A glutamate at the start of a helix, flanked by proline-containing loops, marks the site studied here on a bacterial tRNA(His) guanylyltransferase of the Thg1 family. The binder was a 63-residue miniprotein that laid two helices across this surface. All structures were models, and whether a mutation strengthened, weakened or maintained binding was decided by computation, not by measurement.

Target sequence: MGKKIKDPVGDRMKRFEMEEAGRSMMPGLPILARLDGRAFHTFTRGLDRPYDKRFMQCMIDTTKALVDEFQADLGYTQSDEITLYWRNAPVWRTNGTTETMLPEMMFDGRYQKWHSLLAADASVAFYQSLFDHLPEKTWLRSKNGVTVRTRPKFDCRVWQLPNESEAFDAFAWREADATRNSLQMLCQAHFSHRQLHGKNTRAQHDMLHDIGLNWNNEPASFKRGTYVRRIVEDRMLTEKELLAIPEKHRPKGPVTRPRIAVLDVPPITKLGTLLTLMCTSKEREHDLD

Starting binder sequence: NREKLIKLFKELREIQRESFPIRKELHRKGPQSKEGKKEYYELLKIQVKNIEIEEEVVEVIKQ

This is the structural model for those sequences.
Amino acid sequence: MGKKIKDPVGDRMKRFEMEEAGRSMMPGLPILARLDGRAFHTFTRGLDRPYDKRFMQCMIDTTKALVDEFQADLGYTQSDEITLYWRNAPVWRTNGTTETMLPEMMFDGRYQKWHSLLAADASVAFYQSLFDHLPEKTWLRSKNGVTVRTRPKFDCRVWQLPNESEAFDAFAWREADATRNSLQMLCQAHFSHRQLHGKNTRAQHDMLHDIGLNWNNEPASFKRGTYVRRIVEDRMLTEKELLAIPEKHRPKGPVTRPRIAVLDVPPITKLGTLLTLMCTSKEREHDLD
Amino acid sequence: NREKLIKLFKELREIQRESFPIRKELHRKGPQSKEGKKEYYELLKIQVKNIEIEEEVVEVIKQ
């Protein structure tokens, strides 16, 4: 069964493939992925302004699905983008001796597998979430008298950073973009392009205050985006869950079960490290708070 | 505790600054190359130290 079939053309072609598609990440250094929605401006035309809660929930659902499927340590979404993080740290053992081992990476760390599968799974998960949250008519378009579906999808880039502090700075970078963009979107929902021309951030806040609005009162999900992570909890299984397990394997008491939690995070710059964010943040009461 | 956090964050920034030339040299030699193996192991050491400092930050915050 382990004997290889001779295929000299196939072996040569695989060698050519590996010259470009065979690049791998390094074990032990942080991994980031960023996914951007393709053509989402057209897709989101006609949705609620300054933001659409249904669209935001689709982005959160997608981020949760990716964190779960790809075992990311942290997920983040704002606007039409997603950022994922894997600590990928060396494993430290302290059982009376100190030992460092390198982590095993999905797909042997191959960049080509990571960015292609992340983009594919994000696109599928988002499309599935659309059916849960948005009426189909909201993403249909008329083309030459024929109704067609828009085709929302994501691209993906994957890269590594030299240390955890750089990974924190990457998230701070994306959150700062969310903050700046949310003020613009709030202003655009209430003022014309002509009214906003030449207005700096302070002037925009003043214009909003003049009509009784305060950007700071908007939900964190809109202002700064949404962080999610896997947590584990001990709970009793439901009867339905127990019946799905063969009788001889059914637990008799609480079990440890994972789920993906939405975090209540202050401005990330106040936290200073990703570990602080993950270890000290409480859960958000509602996904869109 | 504020003085401890200031010191710890200063250490994190020093580590971040230390990693720049090591990463640049690793990239010049080629990631995963035999020639860059020393730089790769130096980055692993920095990563471990970074994590230890971050764990200490969390410990101080929780007190």

The binder's first helix met the target around P162 to D169. Its second ran from the target's M26 loop, past that glutamate, E164, to L275 and T276. Each round tested a mutation on the working design, the best sequence found up to then.

## Round 1: Q47I

Binder Q47, in the second helix, lay against target P30 and E164 and hydrogen-bonded to both the side chain and backbone of E164. With isoleucine in its place, predicted affinity was essentially unchanged, and glutamine stayed.

I47 made no hydrogen bonds, resting instead against target L29, P30 and N163. Nonpolar contact apparently compensated for the lost polar bonds.

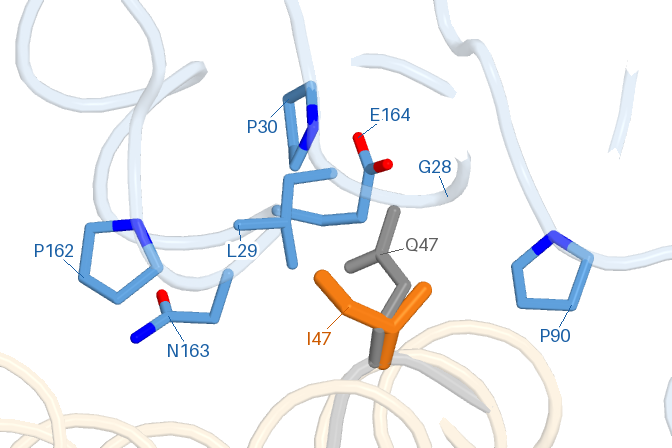
Q47I with target L29, P30, N163 and E164; in the close-ups, the old side chain is gray, the new one orange and the target's residues blue. Each close-up shows one of several predicted models, with close polar atoms joined by dashes; the text counts only contacts that most of the models share.

## Round 2: Q47R

Arginine was next to replace the glutamine beside target P30 and E164. This variant also scored about level with the working design and was not kept.

R47 formed a salt bridge with E164, hydrogen-bonded to the target backbone at G28, R87 and N88, and reached A89. Its neighbors traded contacts: binder R23 gained a bond to the Q160 backbone, for instance, while L44, V48 and I51 lost touch with target L102, P90 and R87, respectively. Those losses, and the cost of stripping water from a charged group, may have cancelled the gains.

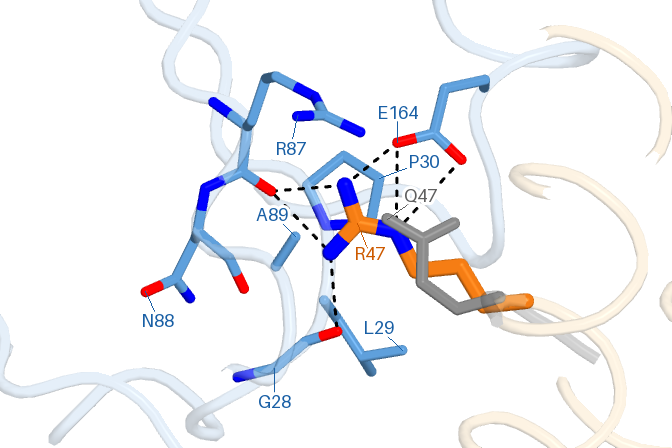
Q47R with target G28, P30, R87, N88 and E164.

## Round 3: Y40M

Binder Y40, also in the second helix, leaned on target M26 and hydrogen-bonded to the backbone of P27. Methionine here made predicted binding much weaker, and the mutation was dropped.

The variant could not be placed reliably on the target. Methionine preserves hydrophobic bulk but has neither a rigid ring nor a hydroxyl, and either loss could have loosened the hold on this loop.

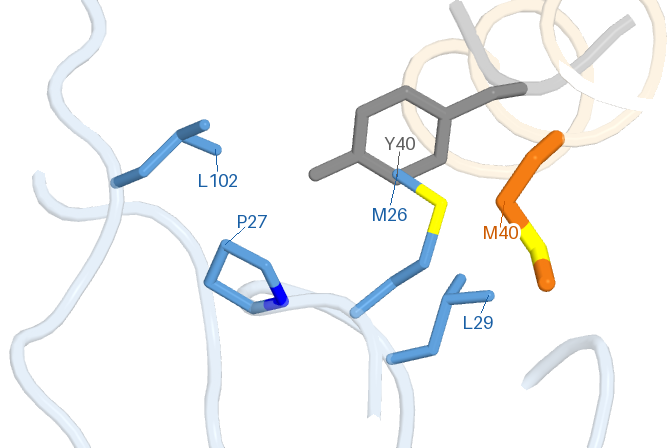
Y40M beside target M26, P27, L29 and L102.

## Round 4: V58R

Toward the far end of the second helix, binder V58 sat against target L275, T276 and C279. The arginine variant scored far below the working design.

No trustworthy model of the complex emerged. A long, charged side chain was probably a poor match for a largely nonpolar patch that had accommodated a compact valine.

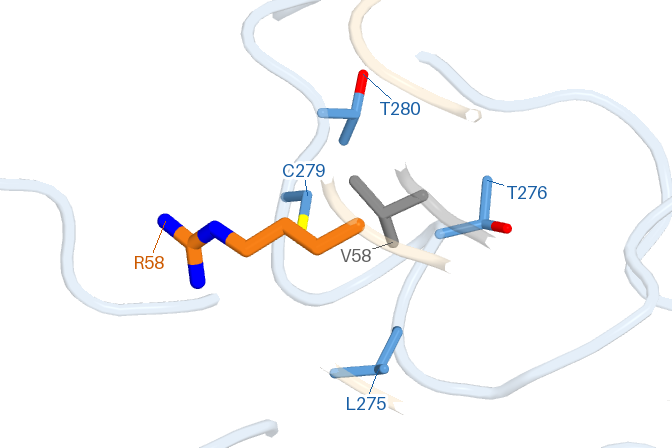
V58R beside target L275, T276, C279 and T280.

## Round 5: V48T

Binder V48 touched target P90, in a loop bordering the second helix. When threonine replaced it, the modelled interface improved, and V48T entered the working design.

T48 lay against target W92 instead of P90, while binder N50 lost its hydrogen bonds to the backbone of E164 and S165. Threonine keeps valine's branched shape but exchanges a methyl for a hydroxyl, which may suit a partly exposed spot beside a tryptophan. The contacts alone did not fully explain the gain.

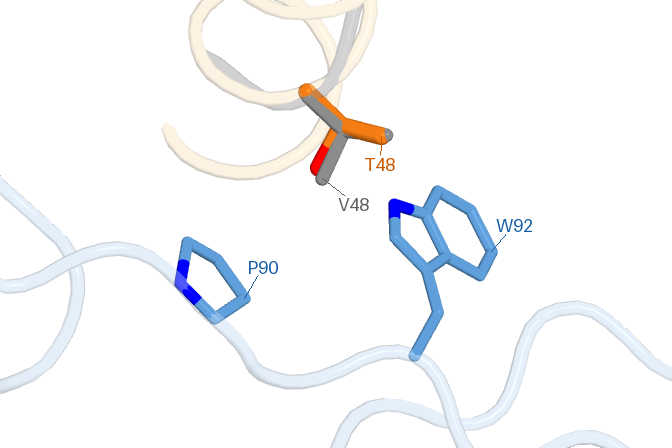
V48T with target P90 and W92.

## Round 6: L43R

In the new working design, binder L43 was in contact with target L29 and P162. With arginine there, the design was predicted to bind far more weakly, so leucine remained.

The binder's position became uncertain. Leucine had bridged nonpolar residues from separate target loops, and placing a charge between them was likely costly, even with the acidic E164 nearby.

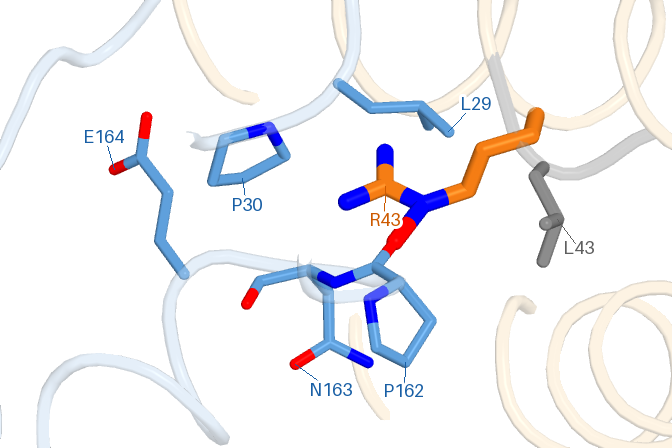
L43R beside target L29, P30, P162 and E164.

## Round 7: Q32N

Binder Q32, in the loop between the helices, touched target M26 and hydrogen-bonded to the backbone of S24 and M25. Shortening it to asparagine left predicted binding about the same, and the working design stood.

N32 retained only the bond to S24. The other contacts, at the rim of the interface, seemed to contribute little.

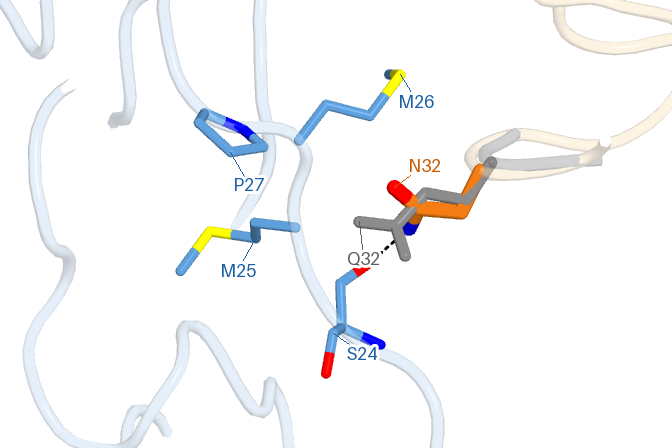
Q32N with target S24, M25 and M26.

## Round 8: L12Q

Binder L12, in the first helix, only grazed target S165 and T273. On substitution with glutamine, the modelled interface deteriorated sharply, and the mutation was set aside.

Q12 did form a hydrogen bond to S165, but binder I61 lost contact with target T276. Such small changes hardly accounted for the drop. Leucine may have helped hold the binder's helices together, a role poorly served by a polar amide.

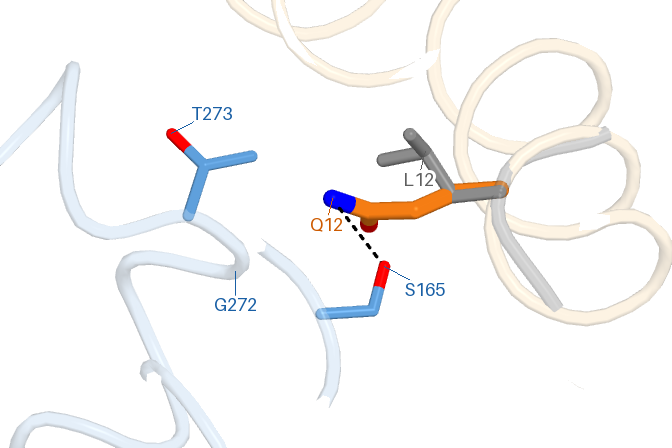
L12Q with target S165, G272 and T273.

## Round 9: Y40F

Phenylalanine removed only the hydroxyl from binder Y40, the residue resting on target M26 and bonded to the P27 backbone. Predicted affinity was much lower, and tyrosine was retained.

As with methionine, no dependable binding arrangement was found. Since the ring alone did not suffice, the likeliest explanation for both results was loss of the hydroxyl's hydrogen bond to P27.

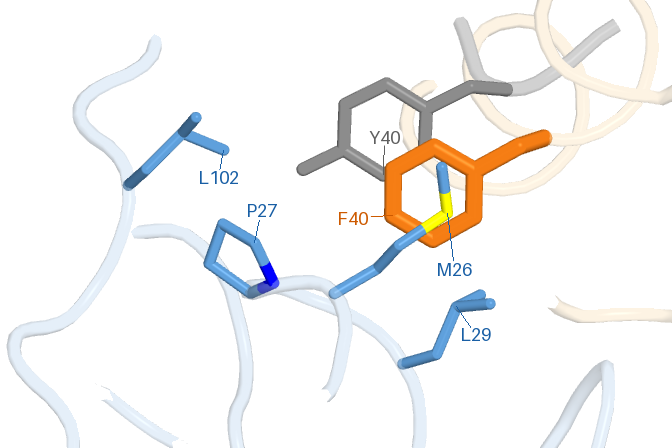
Y40F beside target M26, P27, L29 and L102.

## Round 10: Q47Y

Binder Q47, still lying on target P30 and hydrogen-bonded to E164, was changed to tyrosine. The variant scored above the working design, and Q47Y was carried forward alongside V48T.

Y47 nestled among target G28, L29, P30, A89, P90, N163 and E164, and hydrogen-bonded to Y85 and the backbone of R87. Binder N50 regained its bond to the E164 backbone and S19 met target P162, although some contacts lapsed, including L43 with P162 and V58 with C279.

Tyrosine appeared to combine what the earlier substitutions had offered separately. It supplied nonpolar surface, like isoleucine, and reached distant polar partners, like arginine, but without bringing a charge into the recess.

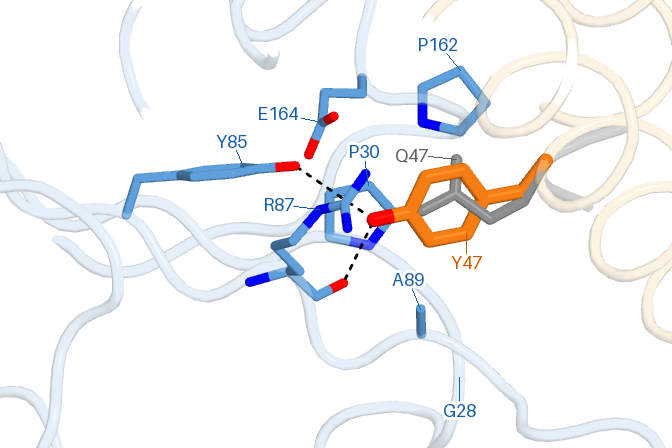
Q47Y with target G28, P30, Y85, R87, A89 and E164.

## Round 11: I51E

One helical turn farther on, binder I51 rested against target R87. Glutamate at this position was predicted to bind much more weakly and was not adopted.

The complex could not be modelled with confidence. An acid near arginine might have formed a salt bridge, but isoleucine may have been more useful for covering the arginine's hydrocarbon stem. The added charge could also have been repelled by binder E54 and E55 or target E164.

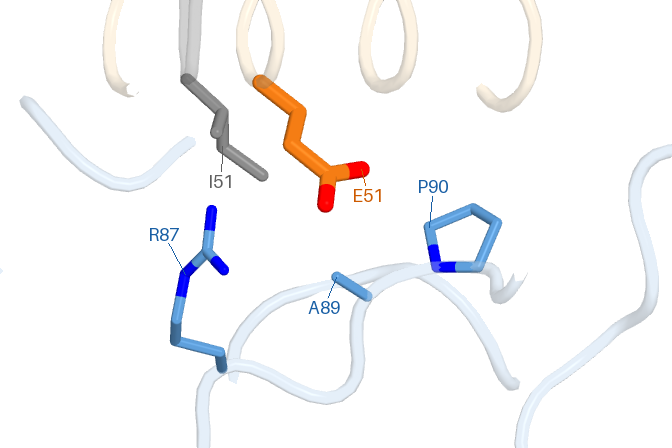
I51E beside target R87, A89 and P90.

## Round 12: L12A

Binder L12, with its glancing contacts to target S165 and T273, was trimmed to alanine. The result scored far below the working design.

This variant had no well-defined position on the target. A small nonpolar residue thus fared poorly, as had the polar glutamine, suggesting that both leucine's bulk and its hydrophobicity mattered, perhaps within the binder's own core.

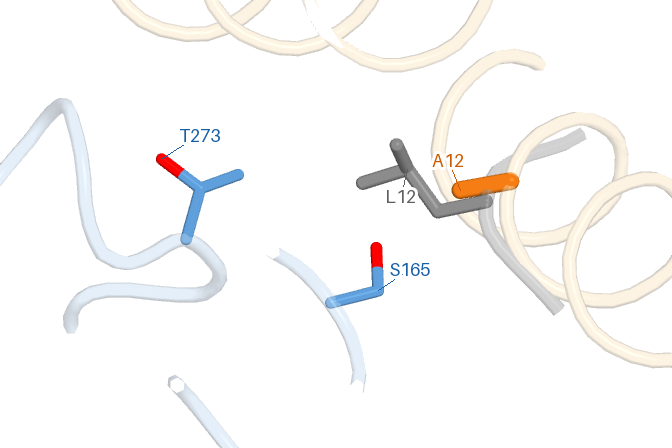
L12A, laid onto the earlier design's pose, beside target S165 and T273.

## Round 13: E55M

Binder E55, in the second helix, touched the target only at L275. Exchanging it for methionine lowered predicted affinity steeply, so glutamate stayed.

No convincing complex was obtained. Methionine would ordinarily be a good neighbor for leucine, and the known contact did not explain the result.

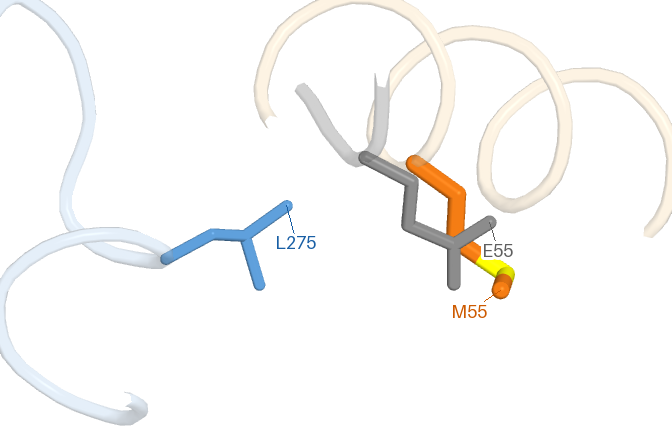
E55M beside target L275.

## Round 14: E55K

The same glutamate, lying against target L275, was replaced by lysine, reversing its charge. Predicted binding was far weaker, and the working design was left as it was.

Again the binder's placement was unreliable. Both substitutes retained a flexible stem that could have touched L275, but neither had a carboxylate. The negative charge may therefore have mattered, through longer-range electrostatics or the binder's own stability.

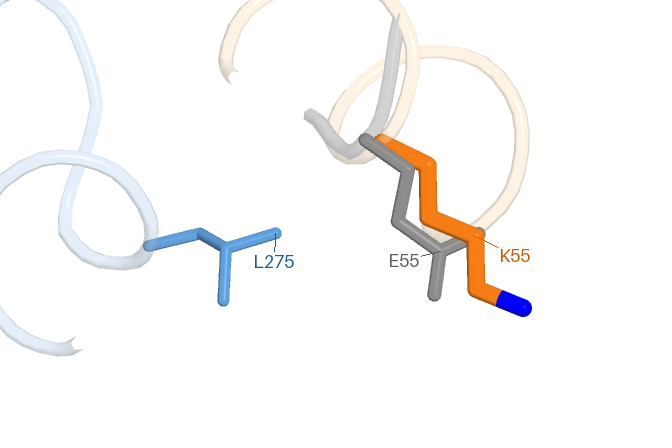
E55K, laid onto the earlier design's pose, beside target L275.

## The resulting design

The best design was V48T+Q47Y, which scored far above the starting binder and had a confidently predicted interface.

Final binder sequence: NREKLIKLFKELREIQRESFPIRKELHRKGPQSKEGKKEYYELLKIYTKNIEIEEEVVEVIKQ

In this model, binder T48 both touched and hydrogen-bonded to target W92, which binder K45 also contacted. Binder E54 formed a salt bridge with target R87, though it remained close to the like-charged E164.

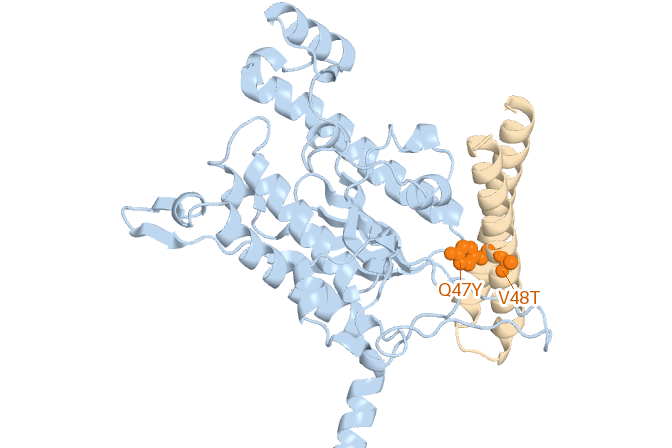
The whole final complex, with the target pale blue, the binder pale orange and the side chains that differ from the start as orange spheres.

## What the target wanted

The predictions favored a second helix carrying two tyrosines: Y40, with its hydroxyl available to the target's P27 backbone, and Y47, filling the recess by P30 and reaching Y85 and R87. They preferred threonine to valine at binder position 48, beside target W92. Hydrophobic side chains suited binder L43, I51 and V58, facing target L29, R87 and L275, respectively. Binder L12 and E55 were best left alone despite their sparse contacts, whereas position 32 tolerated a shorter amide. Binder Q16, S19, R23 and N50 supplied hydrogen bonds along target Q160 to D169, but were never mutated.

The predictions weighed against introducing the tested charges at positions 43, 51 and 58, even near an oppositely charged target residue. They also disfavored shrinking L12 or making it polar, removing the acid at position 55, and giving up the hydroxyl of Y40.